Designing a minibinder for a Bacillus DUF2507 domain-containing protein

Target, the Bacillus DUF2507 domain-containing protein: MQRKRGIFVKTEKTLLLDELTVSAFAVELLRHDLLDEILGKEKDFILYCAGKRIADKYPLYSIEEMVQFFNSAGWGILQLEKEKNDELQFSLTGSLITFRLQQKATFQLEAGFLAAQIQRQKKLIAECHEQTNNRREKVTFTVRWDIKDSVENNL

Starting binder: GRSRAEQLARLARDLARLAPDSGDRRFFRAMLRFAERNPDDDAPLREAIRGYRFYARFFRRRR

A model of the two together, with the target as the first chain:
Amino acid sequence: MQRKRGIFVKTEKTLLLDELTVSAFAVELLRHDLLDEILGKEKDFILYCAGKRIADKYPLYSIEEMVQFFNSAGWGILQLEKEKNDELQFSLTGSLITFRLQQKATFQLEAGFLAAQIQRQKKLIAECHEQTNNRREKVTFTVRWDIKDSVENNL
Amino acid sequence: GRSRAEQLARLARDLARLAPDSGDRRFFRAMLRFAERNPDDDAPLREAIRGYRFYARFFRRRR
């Protein structure tokens, strides 16, 4: 993963994948149906943890890079809605998101990913709360960090 | 220090107070279940307790 211009820069392998497409059905077959079968009742927690692991593999250093990553990964349209001293609130929308909400899909993978990216950027322990809203056809992610709980103190 | 059994029971009681059918309750019950299924490793339980404490402090605020 390269970071030379302050935006998400894809590796050579990742650029080749952008030229290949799959149907949303193919993605959802793995992401929804398969994962339900293999992860069972622990799915929401395991996916949150896995999202943090994916963030370690693809470290990002700005909100813009996170938005671009969501687009590239097919995770939807991520938008920063609110920023406070110890809080960021994002919305996630898109036609696939509307469909996944109707299927009662979980967004804990994205939540864990966001928590770890913000934790890296703030250097403070951070977690992400995921809230779905079918009527508004969006997911809200609230990332908060503890200003007294640095990552260095937890190593 | 509490024992592992006491920590699990306390966490389970805390989680029972979350709204039924809520995403938050589903998430933390999944975390508790993962800790329960890994009895020889205290790390999942420590992470569950830390995560719930963070949640209670920063996200559980109700009007």

Every structure and binding outcome here is a prediction, with no experimental measurement behind it.

Problem. The starting binder is the reference until a variant beats it. Explain briefly how p.Arg33Lys in its helix 2, with p.Arg50Gln in helix 3, changes binding.

Solution. The pair erodes predicted binding. Arg33 rests against target Lys41 and Glu42; lysine keeps the Glu42 contact but puts its positive charge near Lys41. Neutral Gln50 gives up a salt bridge to target Glu127. Either change could be responsible.

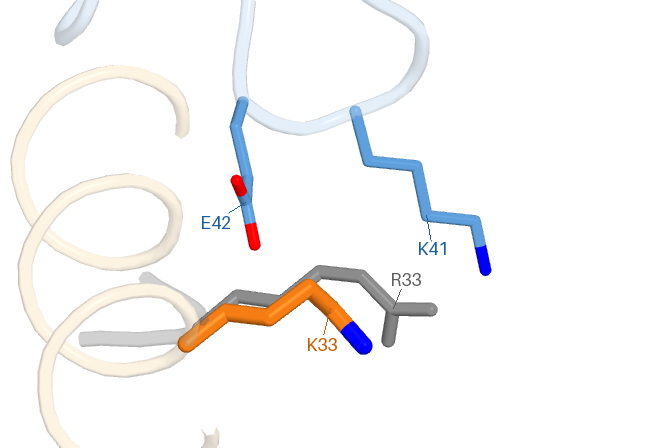
p.Arg33Lys, with the old side chain gray, the new one orange, and target Lys41 and Glu42 blue. Throughout, dashed lines are the polar contacts of just the one model drawn; the text counts only contacts that most of the models share.

Problem. Would p.Phe27Trp in helix 2, with p.Phe58Val in helix 3, be a gain or a loss?

Solution. A large predicted loss. Phe27 nestles among target Asp44, Phe45, Tyr48 and Gln108, while Phe58 lies against target Arg144 and Asp146. The variant cannot be placed reliably, so we can only infer that tryptophan is too bulky or valine too short.

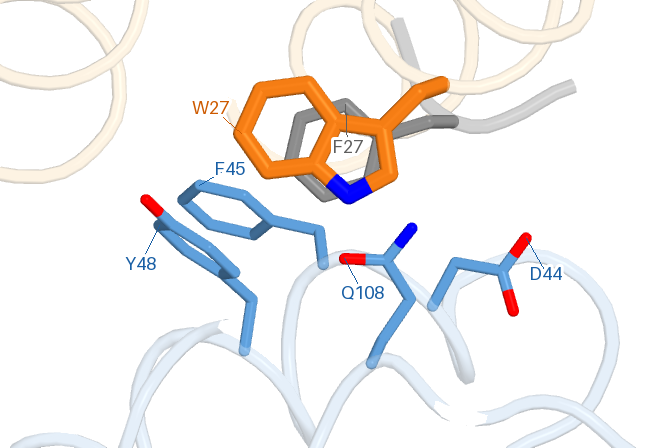
p.Phe27Trp beside target Asp44, Phe45, Tyr48 and Gln108.

Problem. Would the helix 2 variant p.Arg37Tyr outcompete the reference?

Solution. No, it is expected to lose heavily. Arg37 forms a salt bridge with target Glu42, which uncharged tyrosine cannot replace. No dependable binding geometry emerges, suggesting that this charge pair helps position the helix.

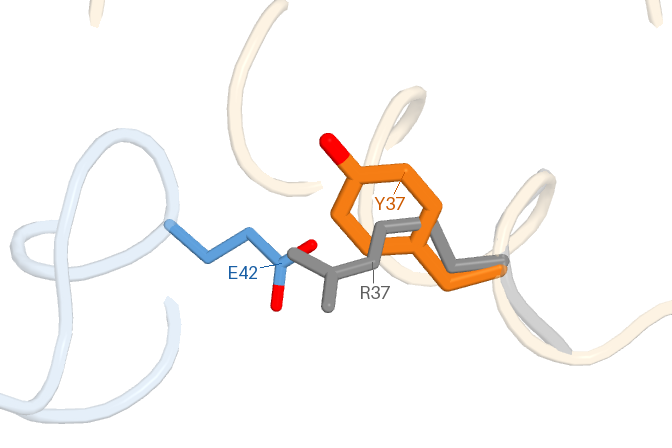
p.Arg37Tyr overlaid on the earlier design's pose, near target Glu42.

Problem. Is p.Arg57His, in helix 3, harmful or helpful?

Solution. Harmful, the prediction says. Arg57 makes a salt bridge to target Asp146, whereas histidine finds no lasting partner, probably because it is shorter and mostly neutral.

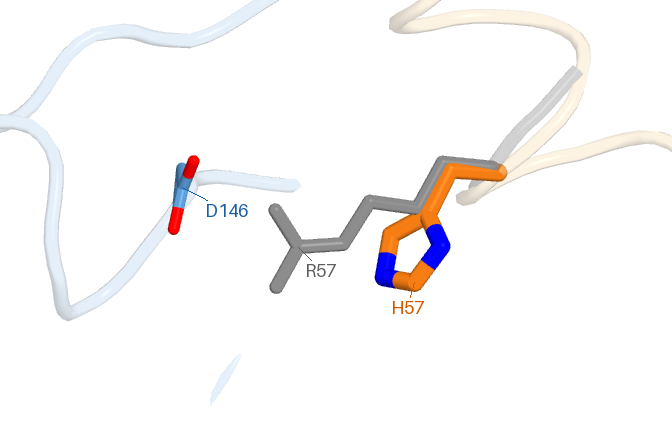
p.Arg57His beside target Asp146.

Problem. What verdict would you give p.Phe54Tyr, in helix 3?

Solution. Very unfavourable; computed binding drops sharply. Phe54 leans on target Glu127. Tyrosine adds only a hydroxyl, yet the binder's placement becomes uncertain. Perhaps that group lacks room or a hydrogen-bond partner.

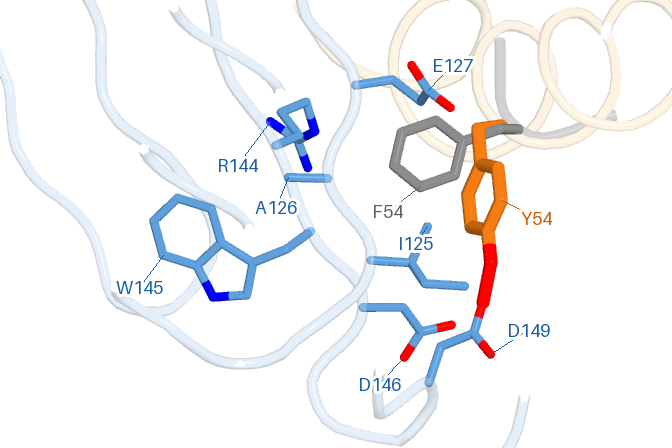
p.Phe54Tyr among target residues including Ile125, Glu127, Trp145 and Asp146.

Problem. How does combining p.Phe34Tyr in helix 2 with p.Arg57His change binding?

Solution. It greatly erodes modelled binding. His57 again loses the bridge to target Asp146. Tyr34 touches target Glu42 and Phe45 as phenylalanine does, but binder Arg37 and Phe59 lose some packing. Since p.Arg57His alone costs less, the hydroxyl probably adds to the damage.

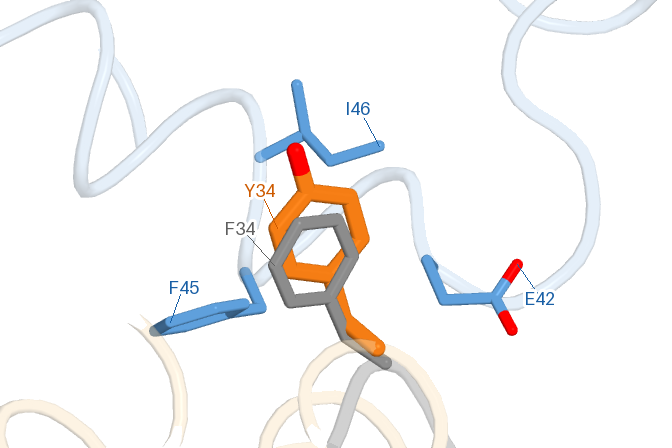
p.Phe34Tyr beside target Glu42, Phe45 and Ile46.

Problem. Would p.Phe34Leu alone be a gain or a loss?

Solution. A large computed loss. Leucine still meets target Phe45 but no longer reaches Glu42. Being hydrophobic is apparently insufficient here; the broad, flat ring seems to matter.

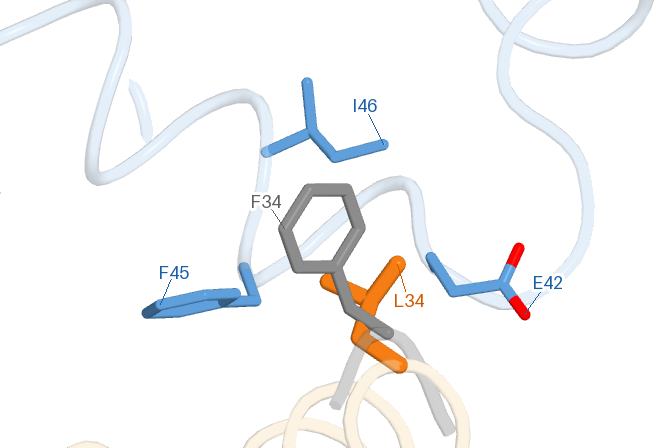
p.Phe34Leu beside target Glu42, Phe45 and Ile46.

Problem. Would a variant with p.Arg33Leu in helix 2 and p.Phe59Ala in helix 3 outcompete the reference?

Solution. No, it is predicted to fall far behind. Phe59 covers target strand residues Glu127, Cys128, His129, Thr142 and Arg144, a surface alanine could hardly span. Leu33 also removes a positive charge near target Glu42. The modelled complex is unreliable, and the two effects cannot be separated.

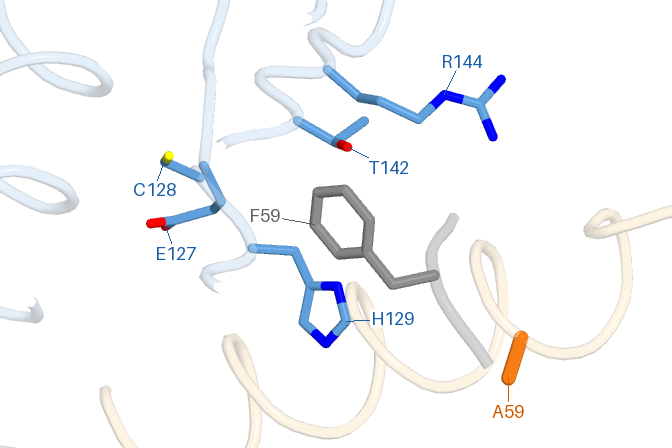
p.Phe59Ala overlaid on the earlier design's pose, with target Glu127, Cys128, His129, Thr142 and Arg144.

Problem. Is p.Met31Val in helix 2, together with p.Phe59Thr, harmful or helpful?

Solution. Very harmful, by prediction. Met31 touches target Phe45, and Phe59 lies on the target's strands. Both replacements are smaller and branched near the backbone, which helices tend to dislike. That may be why no convincing bound arrangement appears.

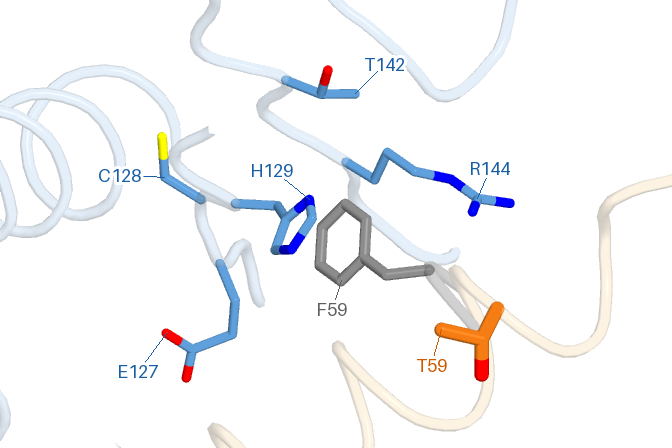
p.Phe59Thr beside target Glu127, Cys128, His129, Thr142 and Arg144.

Problem. What verdict would you give p.Arg26His with p.Phe34Tyr, both in helix 2?

Solution. Very unfavourable; predicted binding plunges. Histidine is unlikely to preserve Arg26's salt bridge to target Asp44, and Tyr34 brings back the suspect hydroxyl. Both explanations are inferences, since the variant's position on the target is unresolved.

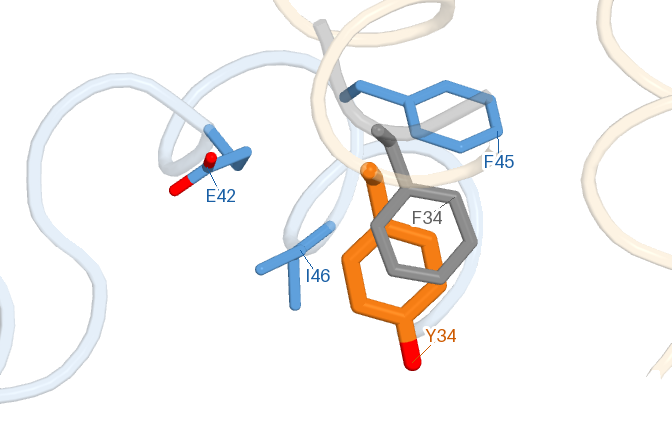
p.Phe34Tyr near target Glu42, Phe45 and Ile46.

Problem. Explain briefly how p.Ala30Ser, in helix 2, changes binding.

Solution. It boosts predicted binding, and this variant becomes the reference. Serine keeps alanine's contact with target Glu42 and adds a hydrogen bond to the backbone of target Phe45. Binder Phe34 also gains target Ile46. This hydroxyl probably pays because it has a partner and takes little room.

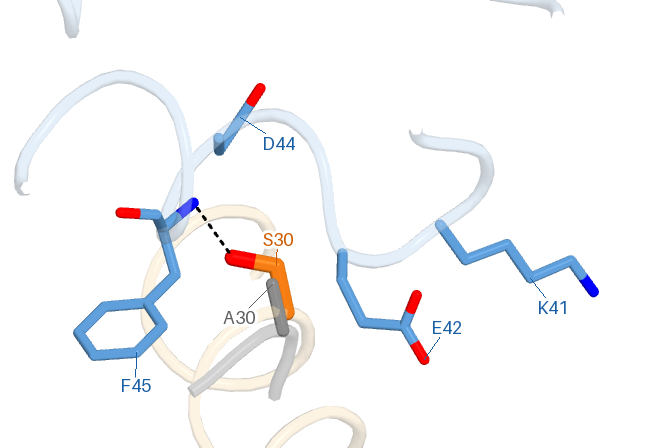
p.Ala30Ser beside target Lys41, Glu42, Asp44 and Phe45.

Problem. Would p.Asn38His in a loop, with p.Phe58Ile in helix 3, be a gain or a loss?

Solution. A large modelled loss. Neither residue at position 38 holds a target contact. Ile58 touches target His129 and Arg144 but lacks Phe58's backbone hydrogen bond to Arg144. The binder shifts, and its Phe59 loses much of its packing, which new salt bridges elsewhere apparently cannot offset.

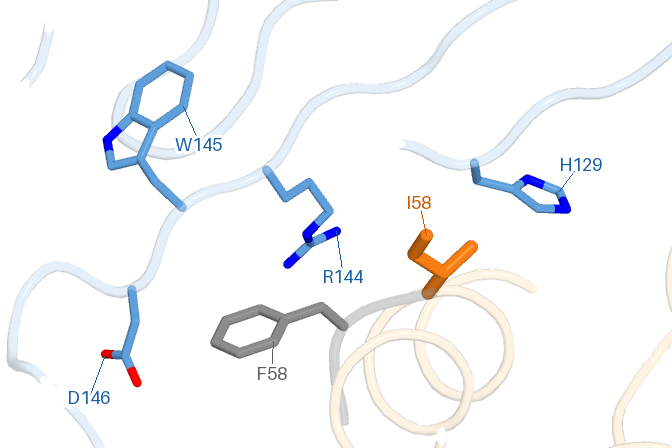
p.Phe58Ile beside target His129, Arg144, Trp145 and Asp146.

Problem. Would the loop variant p.Asp21Ile outcompete the reference?

Solution. No, it is expected to lose by a wide margin. Asp21 has no persistent target partner, yet isoleucine leaves the whole binding arrangement in doubt. The contacts do not explain this.

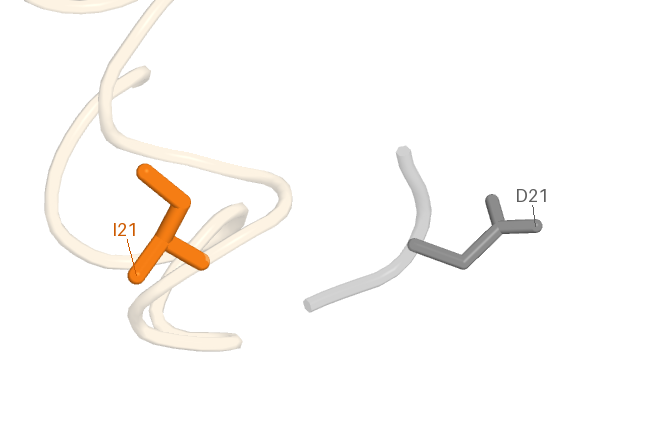
p.Asp21Ile overlaid on the earlier design's pose, with no target residue near enough to draw.

Problem. Is p.Pro44Thr with p.Tyr55Phe, both in helix 3, harmful or helpful?

Solution. Helpful, the prediction says, and both join the reference. Thr44 reaches target Phe45, where proline makes no lasting contact, and the ring at position 55 trades target His129 for Glu127. Binder Ala48, Arg50 and Tyr52 gain contacts with target Phe45, Ile125 and Tyr48, respectively. Helix 3 may sit more snugly, though neither change can take sole credit.

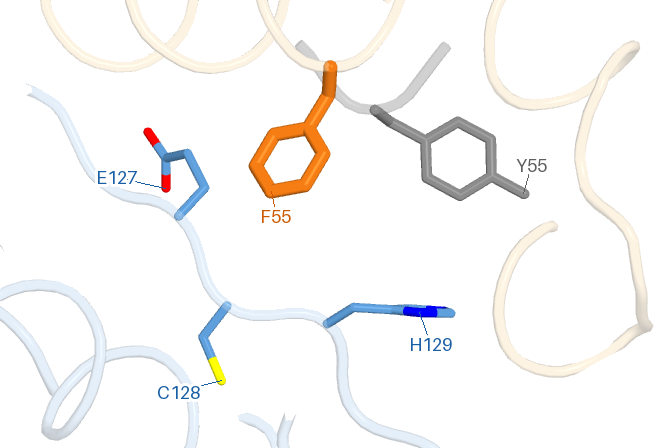
p.Tyr55Phe beside target Glu127, Cys128 and His129.

Problem. What verdict would you give p.Ala48Gly with p.Arg62Asn, both in helix 3?

Solution. Favourable; computed binding goes up, and the reference takes both. Gly48 only grazes target Phe45, which alanine rests against, but Asn62 hydrogen-bonds to target Arg144, where arginine has no steady partner. Binder Thr44 also gains target Cys49. A neutral amide plausibly suits a positive neighbour better, although the two changes are not tested apart.

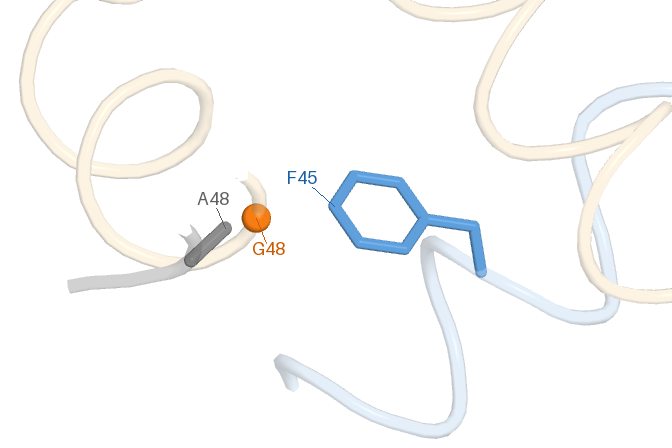
p.Ala48Gly beside target Phe45.

Problem. How does p.Ala9Leu in helix 1, with p.Arg37Ala in helix 2, change binding?

Solution. It erodes predicted binding. Position 9 engages the target in neither form. Ala37 loses the salt bridge to target Glu42, and binder Arg50's bridge to target Glu127 also disappears. As with tyrosine at 37, the missing charge is the likely cause.

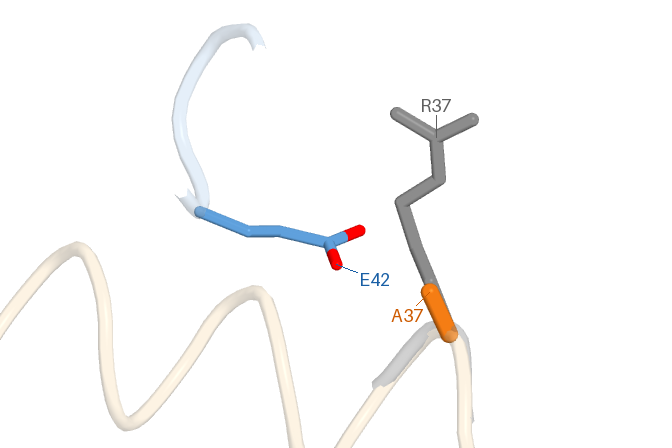
p.Arg37Ala beside target Glu42.

Problem. Would p.Asp21Ile be a gain or a loss on the present reference?

Solution. Again a large predicted loss. Either residue merely brushes target Gln131, but elsewhere Arg37 loses its bridge to target Glu42 and Asn62 its hydrogen bond to target Arg144. Aspartate often stabilises turns, so it may help indirectly by shaping the loop.

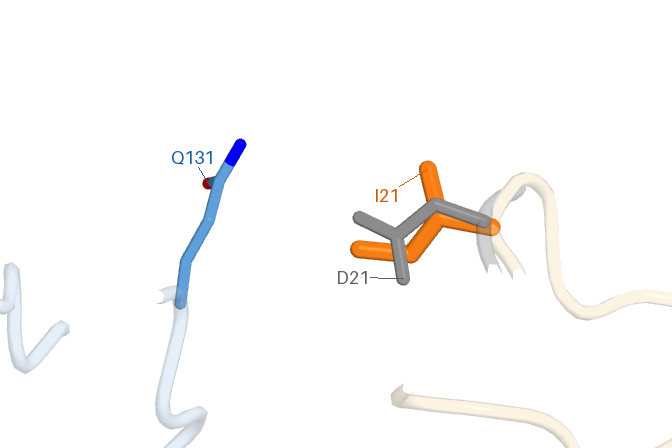
p.Asp21Ile near target Gln131.

Problem. Would a variant with p.Phe27Leu in helix 2 and p.Gly51Ile in helix 3 outcompete the reference?

Solution. No, it is expected to lose. Leu27 keeps target Phe45, Tyr48 and Gln108 but lets go of Asp44. Ile51 presses on target Tyr48 and Glu127, where glycine makes little contact, while binder Thr44 and Arg50 lose packing. Filling one gap may loosen the fit nearby, or the missing ring may be to blame.

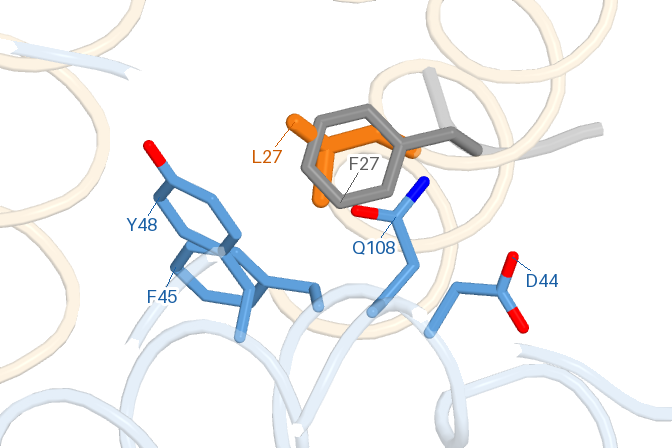
p.Phe27Leu beside target Asp44, Phe45, Tyr48 and Gln108.

Problem. Is p.Asp21Ile together with p.Phe27Leu harmful or helpful?

Solution. Very harmful, as modelled. The binder gives up its loop aspartate and a ring facing target Phe45 and Tyr48, and no trustworthy complex results. Since p.Asp21Ile alone is already very costly, this tells us little about leucine.

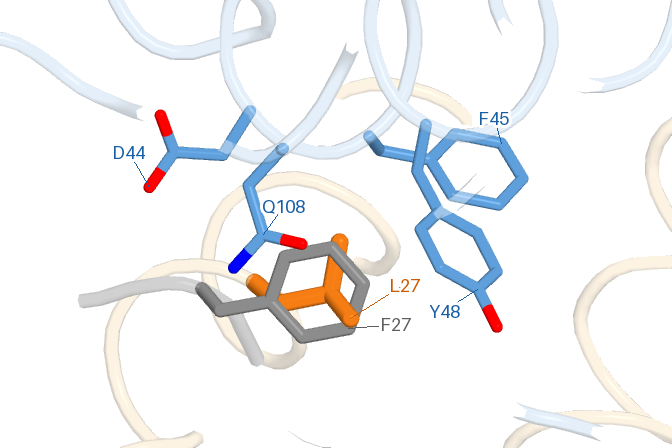
p.Phe27Leu near target Asp44, Phe45, Tyr48 and Gln108.

The best design overall carries p.Ala30Ser, p.Pro44Thr, p.Ala48Gly, p.Tyr55Phe and p.Arg62Asn. It is predicted to bind far better than the starting binder, and its interface is modelled with confidence.

Final binder: GRSRAEQLARLARDLARLAPDSGDRRFFRSMLRFAERNPDDDATLREGIRGYRFFARFFRRNR

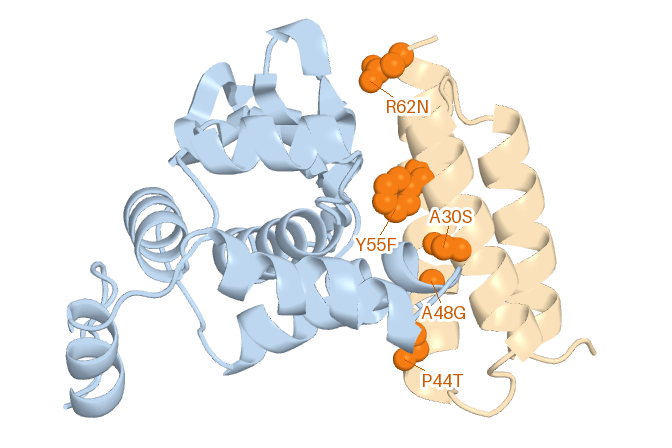
The final complex, with the target pale blue, the binder pale orange, and side chains that differ from the start as orange spheres.

What, then, does this target want? The predictions favour a binder that lays phenylalanines on two surfaces: Phe27 and Phe34 against the helix bearing target Phe45, and Phe54, Phe55, Phe58 and Phe59 across the strands around target Glu127, His129 and Arg144. They favour arginines at 37 and 57 to pair with target Glu42 and Asp146 and, less certainly, at 26 and 50 for target Asp44 and Glu127. Small polar side chains do well where they find a partner: Ser30 most clearly, and Thr44 and Asn62 as parts of paired changes.

The predictions argue against shrinking the interface rings, adding a hydroxyl at 54 or probably 34, and removing the bridging arginines, though several of these lessons rest on combined changes. They also favour aspartate over isoleucine at binder position 21, even though it scarcely meets the target.